Scientist: The target is a CopY family transcriptional regulator from Actinomycetota: MGWMEAERRGRGDLKQQVLTLLLASDVPMTPAEVRDAIDADLAYTTVMTVLNRLSGQGLVARRRSGRAYAYTAVVDRAEVTARQMQRLLATGEDRVAVLRQFLGVLSDDDERALIELIGRIDEDDTR

The starting antibody Fv, numbered sequentially along each chain, is: VH: EVQLVQSGAEVKKPGSSVKVSCKASGYTFTDYEMHWVRQAPGQGLEWIGEINTEYDITNYNQKFKDRATLTVDKSTSTAYMELSSLRSEDTAVYYCARPGDSDDDSDAFLIWGQGTLVTVSS VL: DIQMTQSPSSVSASVGDRVTITCKASQGIYNYLAWYQQKPGKSPKLLIYAANKLASGVPSRFSDSGSGTDFTLTISSLQPEDFATYFCQQEFLLPFTFGGGTKVEIK

Co-folded model of the target and the binder:
Amino acid sequence: MGWMEAERRGRGDLKQQVLTLLLASDVPMTPAEVRDAIDADLAYTTVMTVLNRLSGQGLVARRRSGRAYAYTAVVDRAEVTARQMQRLLATGEDRVAVLRQFLGVLSDDDERALIELIGRIDEDDTR
Amino acid sequence: EVQLVQSGAEVKKPGSSVKVSCKASGYTFTDYEMHWVRQAPGQGLEWIGEINTEYDITNYNQKFKDRATLTVDKSTSTAYMELSSLRSEDTAVYYCARPGDSDDDSDAFLIWGQGTLVTVSS
Amino acid sequence: DIQMTQSPSSVSASVGDRVTITCKASQGIYNYLAWYQQKPGKSPKLLIYAANKLASGVPSRFSDSGSGTDFTLTISSLQPEDFATYFCQQEFLLPFTFGGGTKVEIK
């Protein structure tokens, strides 16, 4: 996937790449480090703008590291994955059909976990 | 001596705009972001937004996103906050503020302007 | 947004008293908490940042304890110049948010 294509797709695609990178990182990352890990030819200001947007959305925290900020993701991987699943579901024409098919591809362990979780939600709601 | 000196008090009518200036001295202006915070009379503090003074990148509190505009003039080391469509509840003291020299991993506001009272009355 | 709930809203105290002020965040903010002192007609003054670090020139009678969601500012022996309003602020996520303030008054 070329540099021009990523730039043309806008900051939405880069935003997700940056968030995914920060979630995988054990340490806070500066804009220069994020740029070098994703694409060293990106403009520094492009990466800063994406990190600023993520900060404004409450998805990353920032900490001063000398004259720059270092960033960490503040949402966990499960929350990010759940948001991606919701976006996929929301783009479909028939959500019930998509959910039915999704249930059909679950492992037995995941199906059991889902049933258990739904049961707990009902119990908590009866208080 | 690090200082932030703000423009003087303003009296405005509802529906108008105000632009408050904040002139920095005693440090390299582009080394720190500038923040804006307001305080209604007898009340708490409310963060309006920030501007990266080197790259002009802004973040706004969503409450003000459609009405606040933060700008800088690097040649005069001056930050500006403009608030449009003023209402009586915008009557407040407006502060510019800068974080400290932080190898300390902190965004806390060490340096504050003296405040600019903006009164919005019919 | 992270809500900061500060209590009490006011405290009546005498010189020499120990004063405690609490601040609770609506979610974990680790140690990203600051405390400010504000006297009437003046700008806020930073007292404590990163939940446990005194700003330059701040007397050692000021301290903070806590992390995560619950924080306490302590003035170990109140002095005449400490009658003021105190605010906590989370410095973890934008938008930065402040507690409602605690006014420390002469008893």

Colleague: Every structure and binding outcome here is a computational prediction, not an assay result.

Scientist: What happens with VH Ile57Leu + VL Leu93Trp?

Colleague: Predicted affinity is far lower. In the starting design, our baseline, VH Ile57 lies against target Met48 and Asn52, and VL Leu93 against target Ala61 and Val74. Tryptophan may be too bulky there, but the variant cannot be placed reliably, and this pair alone cannot show which replacement is responsible.

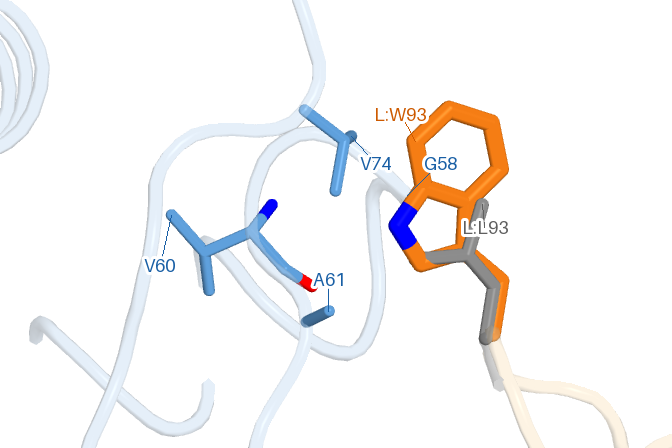
VL Leu93Trp on the baseline pose near target Ala61 and Val74, with the old side chain gray, the new one orange and target residues blue. Dashes in these pictures mark polar contacts in a single prediction; the description keeps to bonds found in a majority of the models.

Scientist: How about VH Glu33Tyr, in CDR-H1?

Colleague: It is predicted to boost binding and becomes the baseline. The glutamate forms a salt bridge with target Arg64 and a hydrogen bond to target Tyr69. Tyrosine gives up both but still rests against Tyr69, suggesting that aromatic packing suits this spot better than charge.

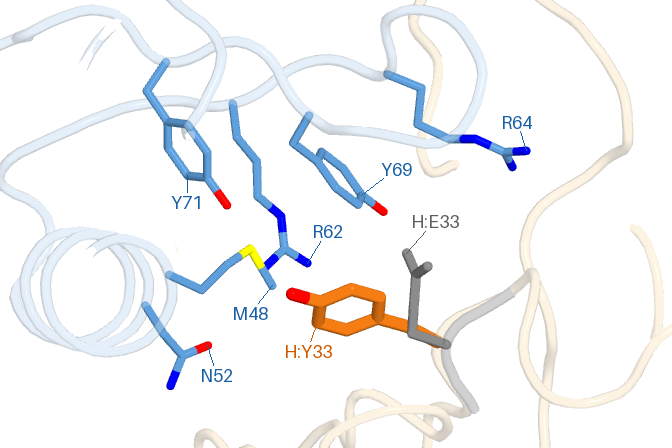
VH Glu33Tyr with target Arg62, Arg64 and Tyr69.

Scientist: And VH Asp105Tyr + VH Asp107Tyr, in CDR-H3?

Colleague: Computed binding goes down sharply. In the baseline, VH Asp105 leans on target Arg63, while VH Asp107 pairs with target Arg62 and hydrogen-bonds to target Tyr69. No dependable pose emerges for the variant; large neutral rings probably match this basic strand poorly.

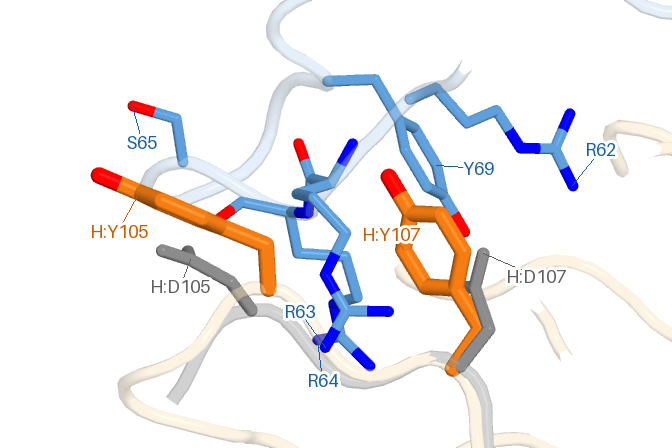
VH Asp105Tyr + VH Asp107Tyr on the baseline pose, with target Arg62, Arg63 and Tyr69.

Scientist: What does VH Tyr32Trp + VH Tyr55Met do?

Colleague: It is predicted to be deleterious, and the antibody docks differently. VH position 32 moves from target Arg64 to Gly12 and Asp13, and VH position 55 from target Tyr44 and Thr45 to Thr20 and Leu23. Either tyrosine may help hold the original orientation, and both stay.

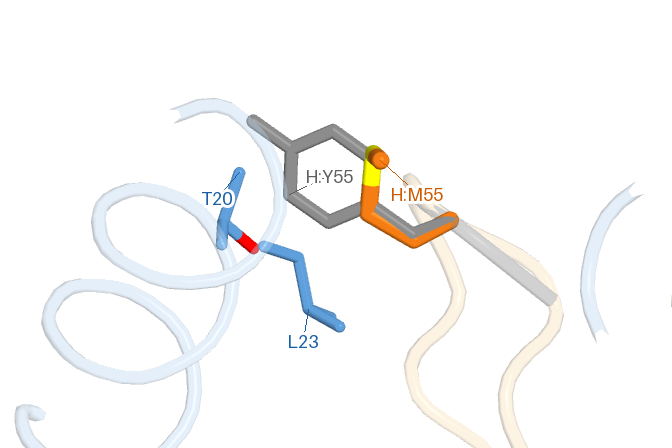
VH Tyr55Met near target Thr20 and Leu23, with the old binder overlaid on the new pose.

Scientist: What about VH Gly100Thr + VH Ser102Leu, in CDR-H3?

Colleague: Predicted affinity is higher, so both carry forward. Threonine keeps the backbone hydrogen bond to target Arg64, and where serine only grazes Arg64, leucine lies against target Arg67. VH Glu54 gains a salt bridge with Arg67 and VH Asp101 a backbone hydrogen bond to Arg64. These gains may outweigh the packing lost between VH Tyr32 and Arg64 and between VL Leu93 and target Gly58, though neither replacement can be credited alone.

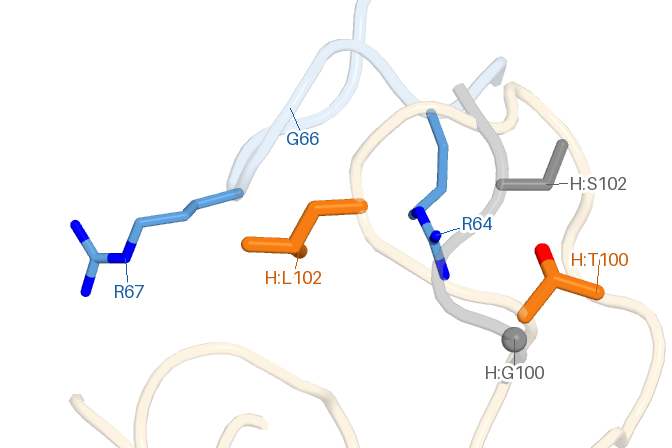
VH Gly100Thr + VH Ser102Leu near target Arg64 and Arg67, with the old binder overlaid on the new pose.

Scientist: How does VH Ile57Leu + VL Tyr30Ser fare?

Colleague: Computed binding goes up, making this the baseline. Leucine covers target Met48, Thr49 and Asn52 just as isoleucine does, while serine drops the tyrosine's faint contact with target Val75. VH Tyr33 now meets target Arg62 and VH Thr100 adds a hydrogen bond to target Arg64, but VH Asn59 stops packing against target Asn52. These shifts offer no clear explanation. Since leucine is tolerated here, VL Leu93Trp looks the likelier cause of the first variant's drop.

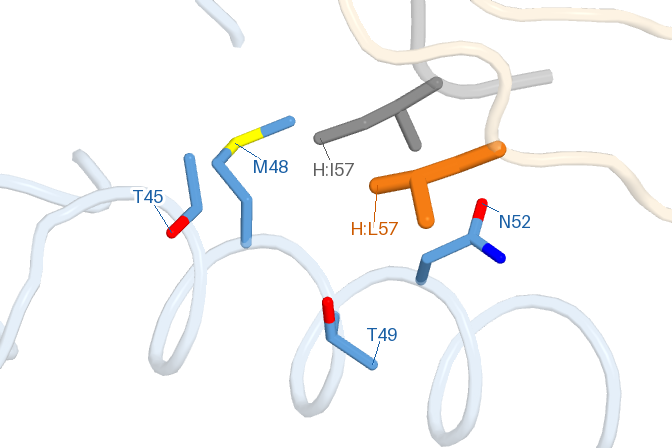
VH Ile57Leu with target Met48, Thr49 and Asn52.

Scientist: And VH Asn52Leu + VH Asp105Gln?

Colleague: The pair is predicted to be neutral, so the baseline stands. Either residue at VH position 52 merely brushes target Met48. Glutamine keeps the backbone hydrogen bond to target Arg63 and adds packing, so charge seems dispensable there. VH Tyr33 gains a hydrogen bond to target Arg62 as VH Thr100 loses one to target Arg64.

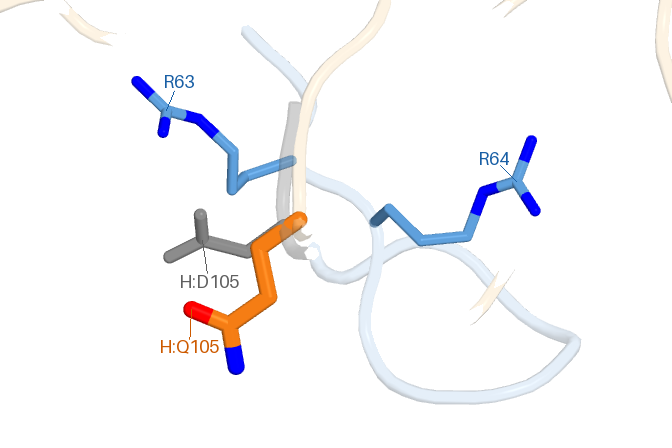
VH Asp105Gln with target Arg63 and Arg64.

Scientist: What comes of VH Glu50Gln + VL Leu94Thr?

Colleague: It is predicted to diminish binding greatly, and its pose is uncertain. In the baseline, VH Glu50 forms a salt bridge with target Arg62, and VL Leu94 sits against target Ser55. Neutralizing the glutamate is a plausible cause, but the shorter, polar threonine could contribute.

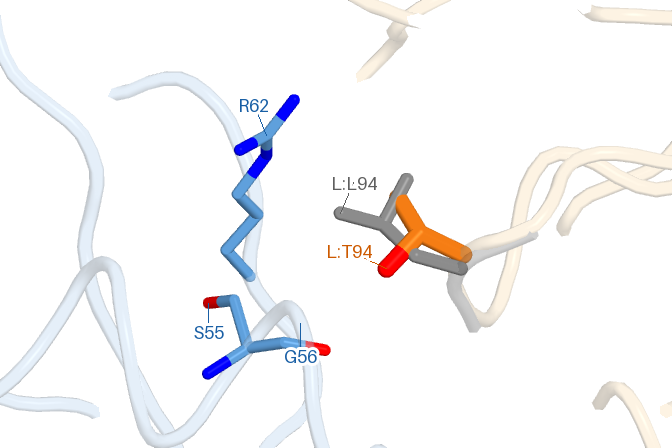
VL Leu94Thr on the baseline pose, with target Ser55, Gly56 and Arg62.

Scientist: What about VL Leu93Phe, in CDR-L3?

Colleague: Predicted affinity is lower. Leucine touches target Gly58, Ala61 and Val74, whereas phenylalanine retains only Val74. A branched aliphatic side chain apparently fits this patch better than a rigid ring, consistent with the tryptophan variant.

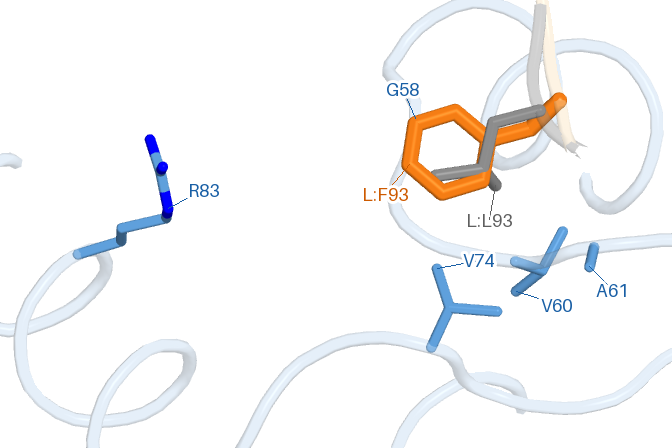
VL Leu93Phe with target Gly58, Ala61 and Val74.

Scientist: And VH Tyr33Phe + VL Tyr32Ile?

Colleague: Computed binding is about unchanged, and neither is kept. Phenylalanine preserves the packing against target Arg62 and Tyr69, suggesting that the ring matters more than the hydroxyl. Isoleucine takes over the tyrosine's contact with target Arg63, while VH Leu57 loses touch with target Thr49.

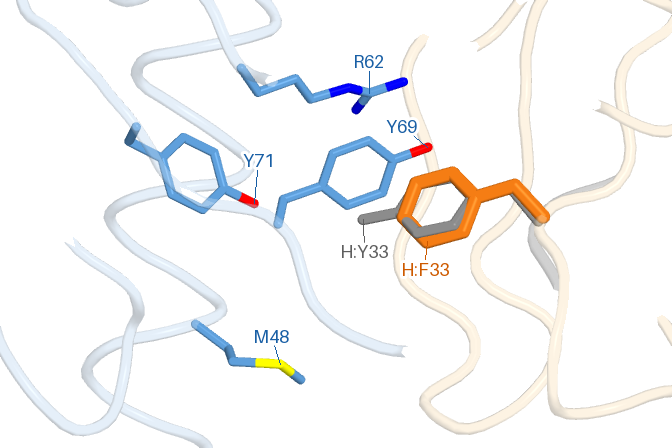
VH Tyr33Phe with target Met48, Arg62, Tyr69 and Tyr71.

Scientist: What if the pair is VH Tyr33Phe + VL Tyr32Asp?

Colleague: That is also predicted to be neutral, leaving the baseline in place. Phenylalanine behaves as before, and aspartate trades packing for a salt bridge with target Arg63. VH Asp105 switches from a backbone hydrogen bond to packing with that arginine, and VL Leu94 reaches target Gly56. Arg63 seems to accept either a nonpolar or an acidic neighbor.

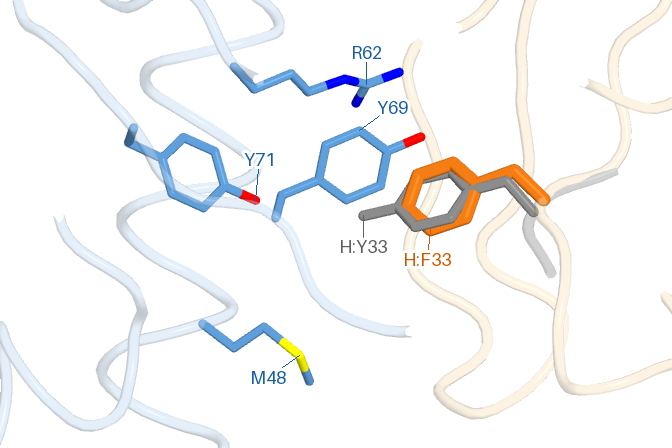
VH Tyr33Phe beside target Arg62 and Tyr69.

Scientist: How about VH Tyr33Pro + VH Asp105Glu?

Colleague: Predicted affinity is much lower, and the pose shifts. Proline loses the ring's hold on target Arg62 and Tyr69, while glutamate lies against target Arg64 instead of bonding to Arg63. VH Tyr55 also leaves target Tyr44, VH Leu57 leaves target Thr49, and VH Thr100 loses a hydrogen bond to Arg64. With glutamine tolerated at VH position 105, proline is the stronger suspect, though it is not isolated.

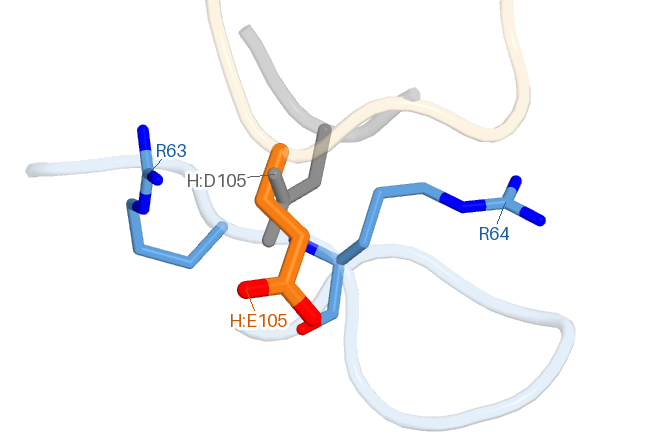
VH Asp105Glu near target Arg63 and Arg64, with the old binder overlaid on the new pose.

Scientist: What does VL Leu94Gln do?

Colleague: Computed binding holds roughly steady, so leucine stays. Both side chains rest against target Ser55; meanwhile VH Tyr33 gains a hydrogen bond to target Arg62 and VH Thr100 loses one to target Arg64. Tolerance of a polar residue here points toward VH Glu50Gln in the earlier pair, although threonine's shape differs from glutamine's.

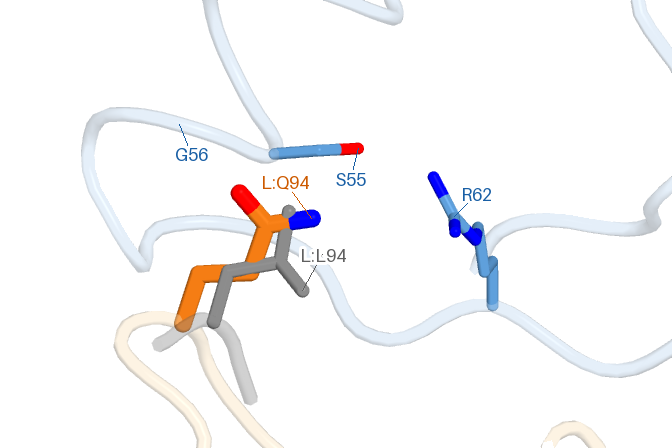
VL Leu94Gln with target Ser55, Gly56 and Arg62.

Scientist: And VH Thr58Ser, in CDR-H2?

Colleague: Predicted affinity is about the same, and threonine remains. Both make a backbone hydrogen bond to target Asn52, which presumably does not need threonine's methyl group.

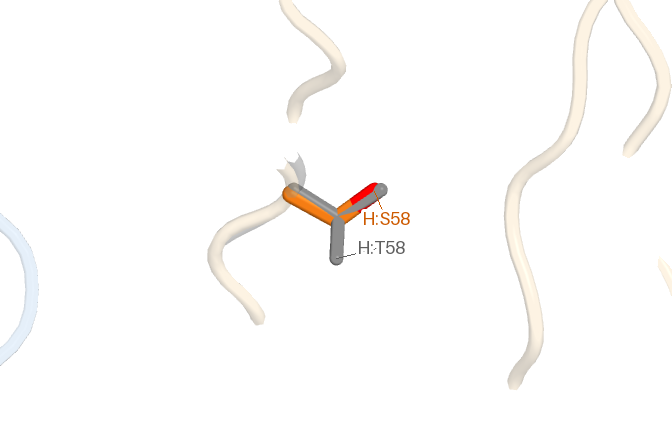
VH Thr58Ser, with no target residue near enough to draw.

Scientist: How does VH Asn52Gly + VH Asp107Ser fare?

Colleague: Computed binding goes down, and the antibody adopts another pose. VH position 52 skims target Gly56, Gln57 and Gly58 rather than Met48. Serine hydrogen-bonds to target Arg62 and Tyr69 but lacks aspartate's salt bridge to the former and packing against the latter. Lost charge, glycine's flexibility or both could be responsible.

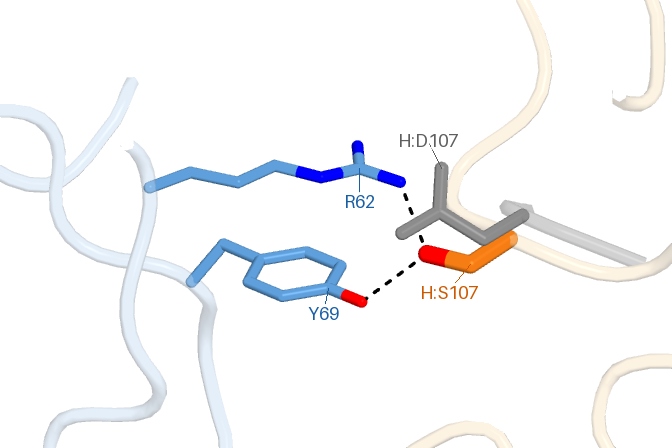
VH Asp107Ser near target Arg62 and Tyr69, with the old binder overlaid on the new pose.

Scientist: Which design is best overall?

Colleague: The one carrying VH Glu33Tyr + VH Ile57Leu + VH Gly100Thr + VH Ser102Leu + VL Tyr30Ser, whose predicted affinity is far higher than the starting design's: VH: EVQLVQSGAEVKKPGSSVKVSCKASGYTFTDYYMHWVRQAPGQGLEWIGEINTEYDLTNYNQKFKDRATLTVDKSTSTAYMELSSLRSEDTAVYYCARPTDLDDDSDAFLIWGQGTLVTVSS VL: DIQMTQSPSSVSASVGDRVTITCKASQGISNYLAWYQQKPGKSPKLLIYAANKLASGVPSRFSDSGSGTDFTLTISSLQPEDFATYFCQQEFLLPFTFGGGTKVEIK

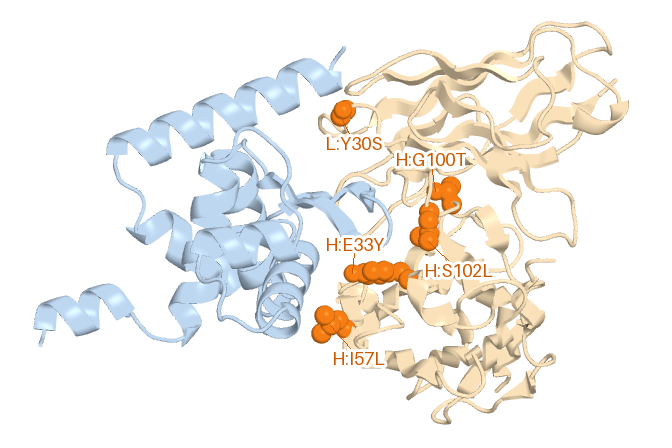
The whole final complex, with the target pale blue, the binder pale orange and side chains that differ from the start as orange spheres.

Scientist: So what does this target want from a binder?

Colleague: The predictions favor acidic side chains facing its arginines: VH Glu50 and Asp107 at target Arg62, VH Asp31 and Glu54 at target Arg67, and VL Glu91 at target Arg63. At VH position 33, however, they prefer an aromatic ring against target Arg62 and Tyr69. They also favor VH Thr100 and Leu102 together, meeting target Arg64 and Arg67.

Along the target's helix, VH Tyr55 and Leu57 supply packing and VH Thr58 and Asn59 hydrogen bonds, while VL Leu93 suits the patch around target Ala61. VL positions 32 and 94 and VH positions 58 and 105 allow some variation. The predictions argue against a large ring at VL position 93 and, less certainly because those replacements come in pairs, against proline at VH position 33, removing the acids facing target Arg62, or replacing VH Tyr32 and Tyr55 together.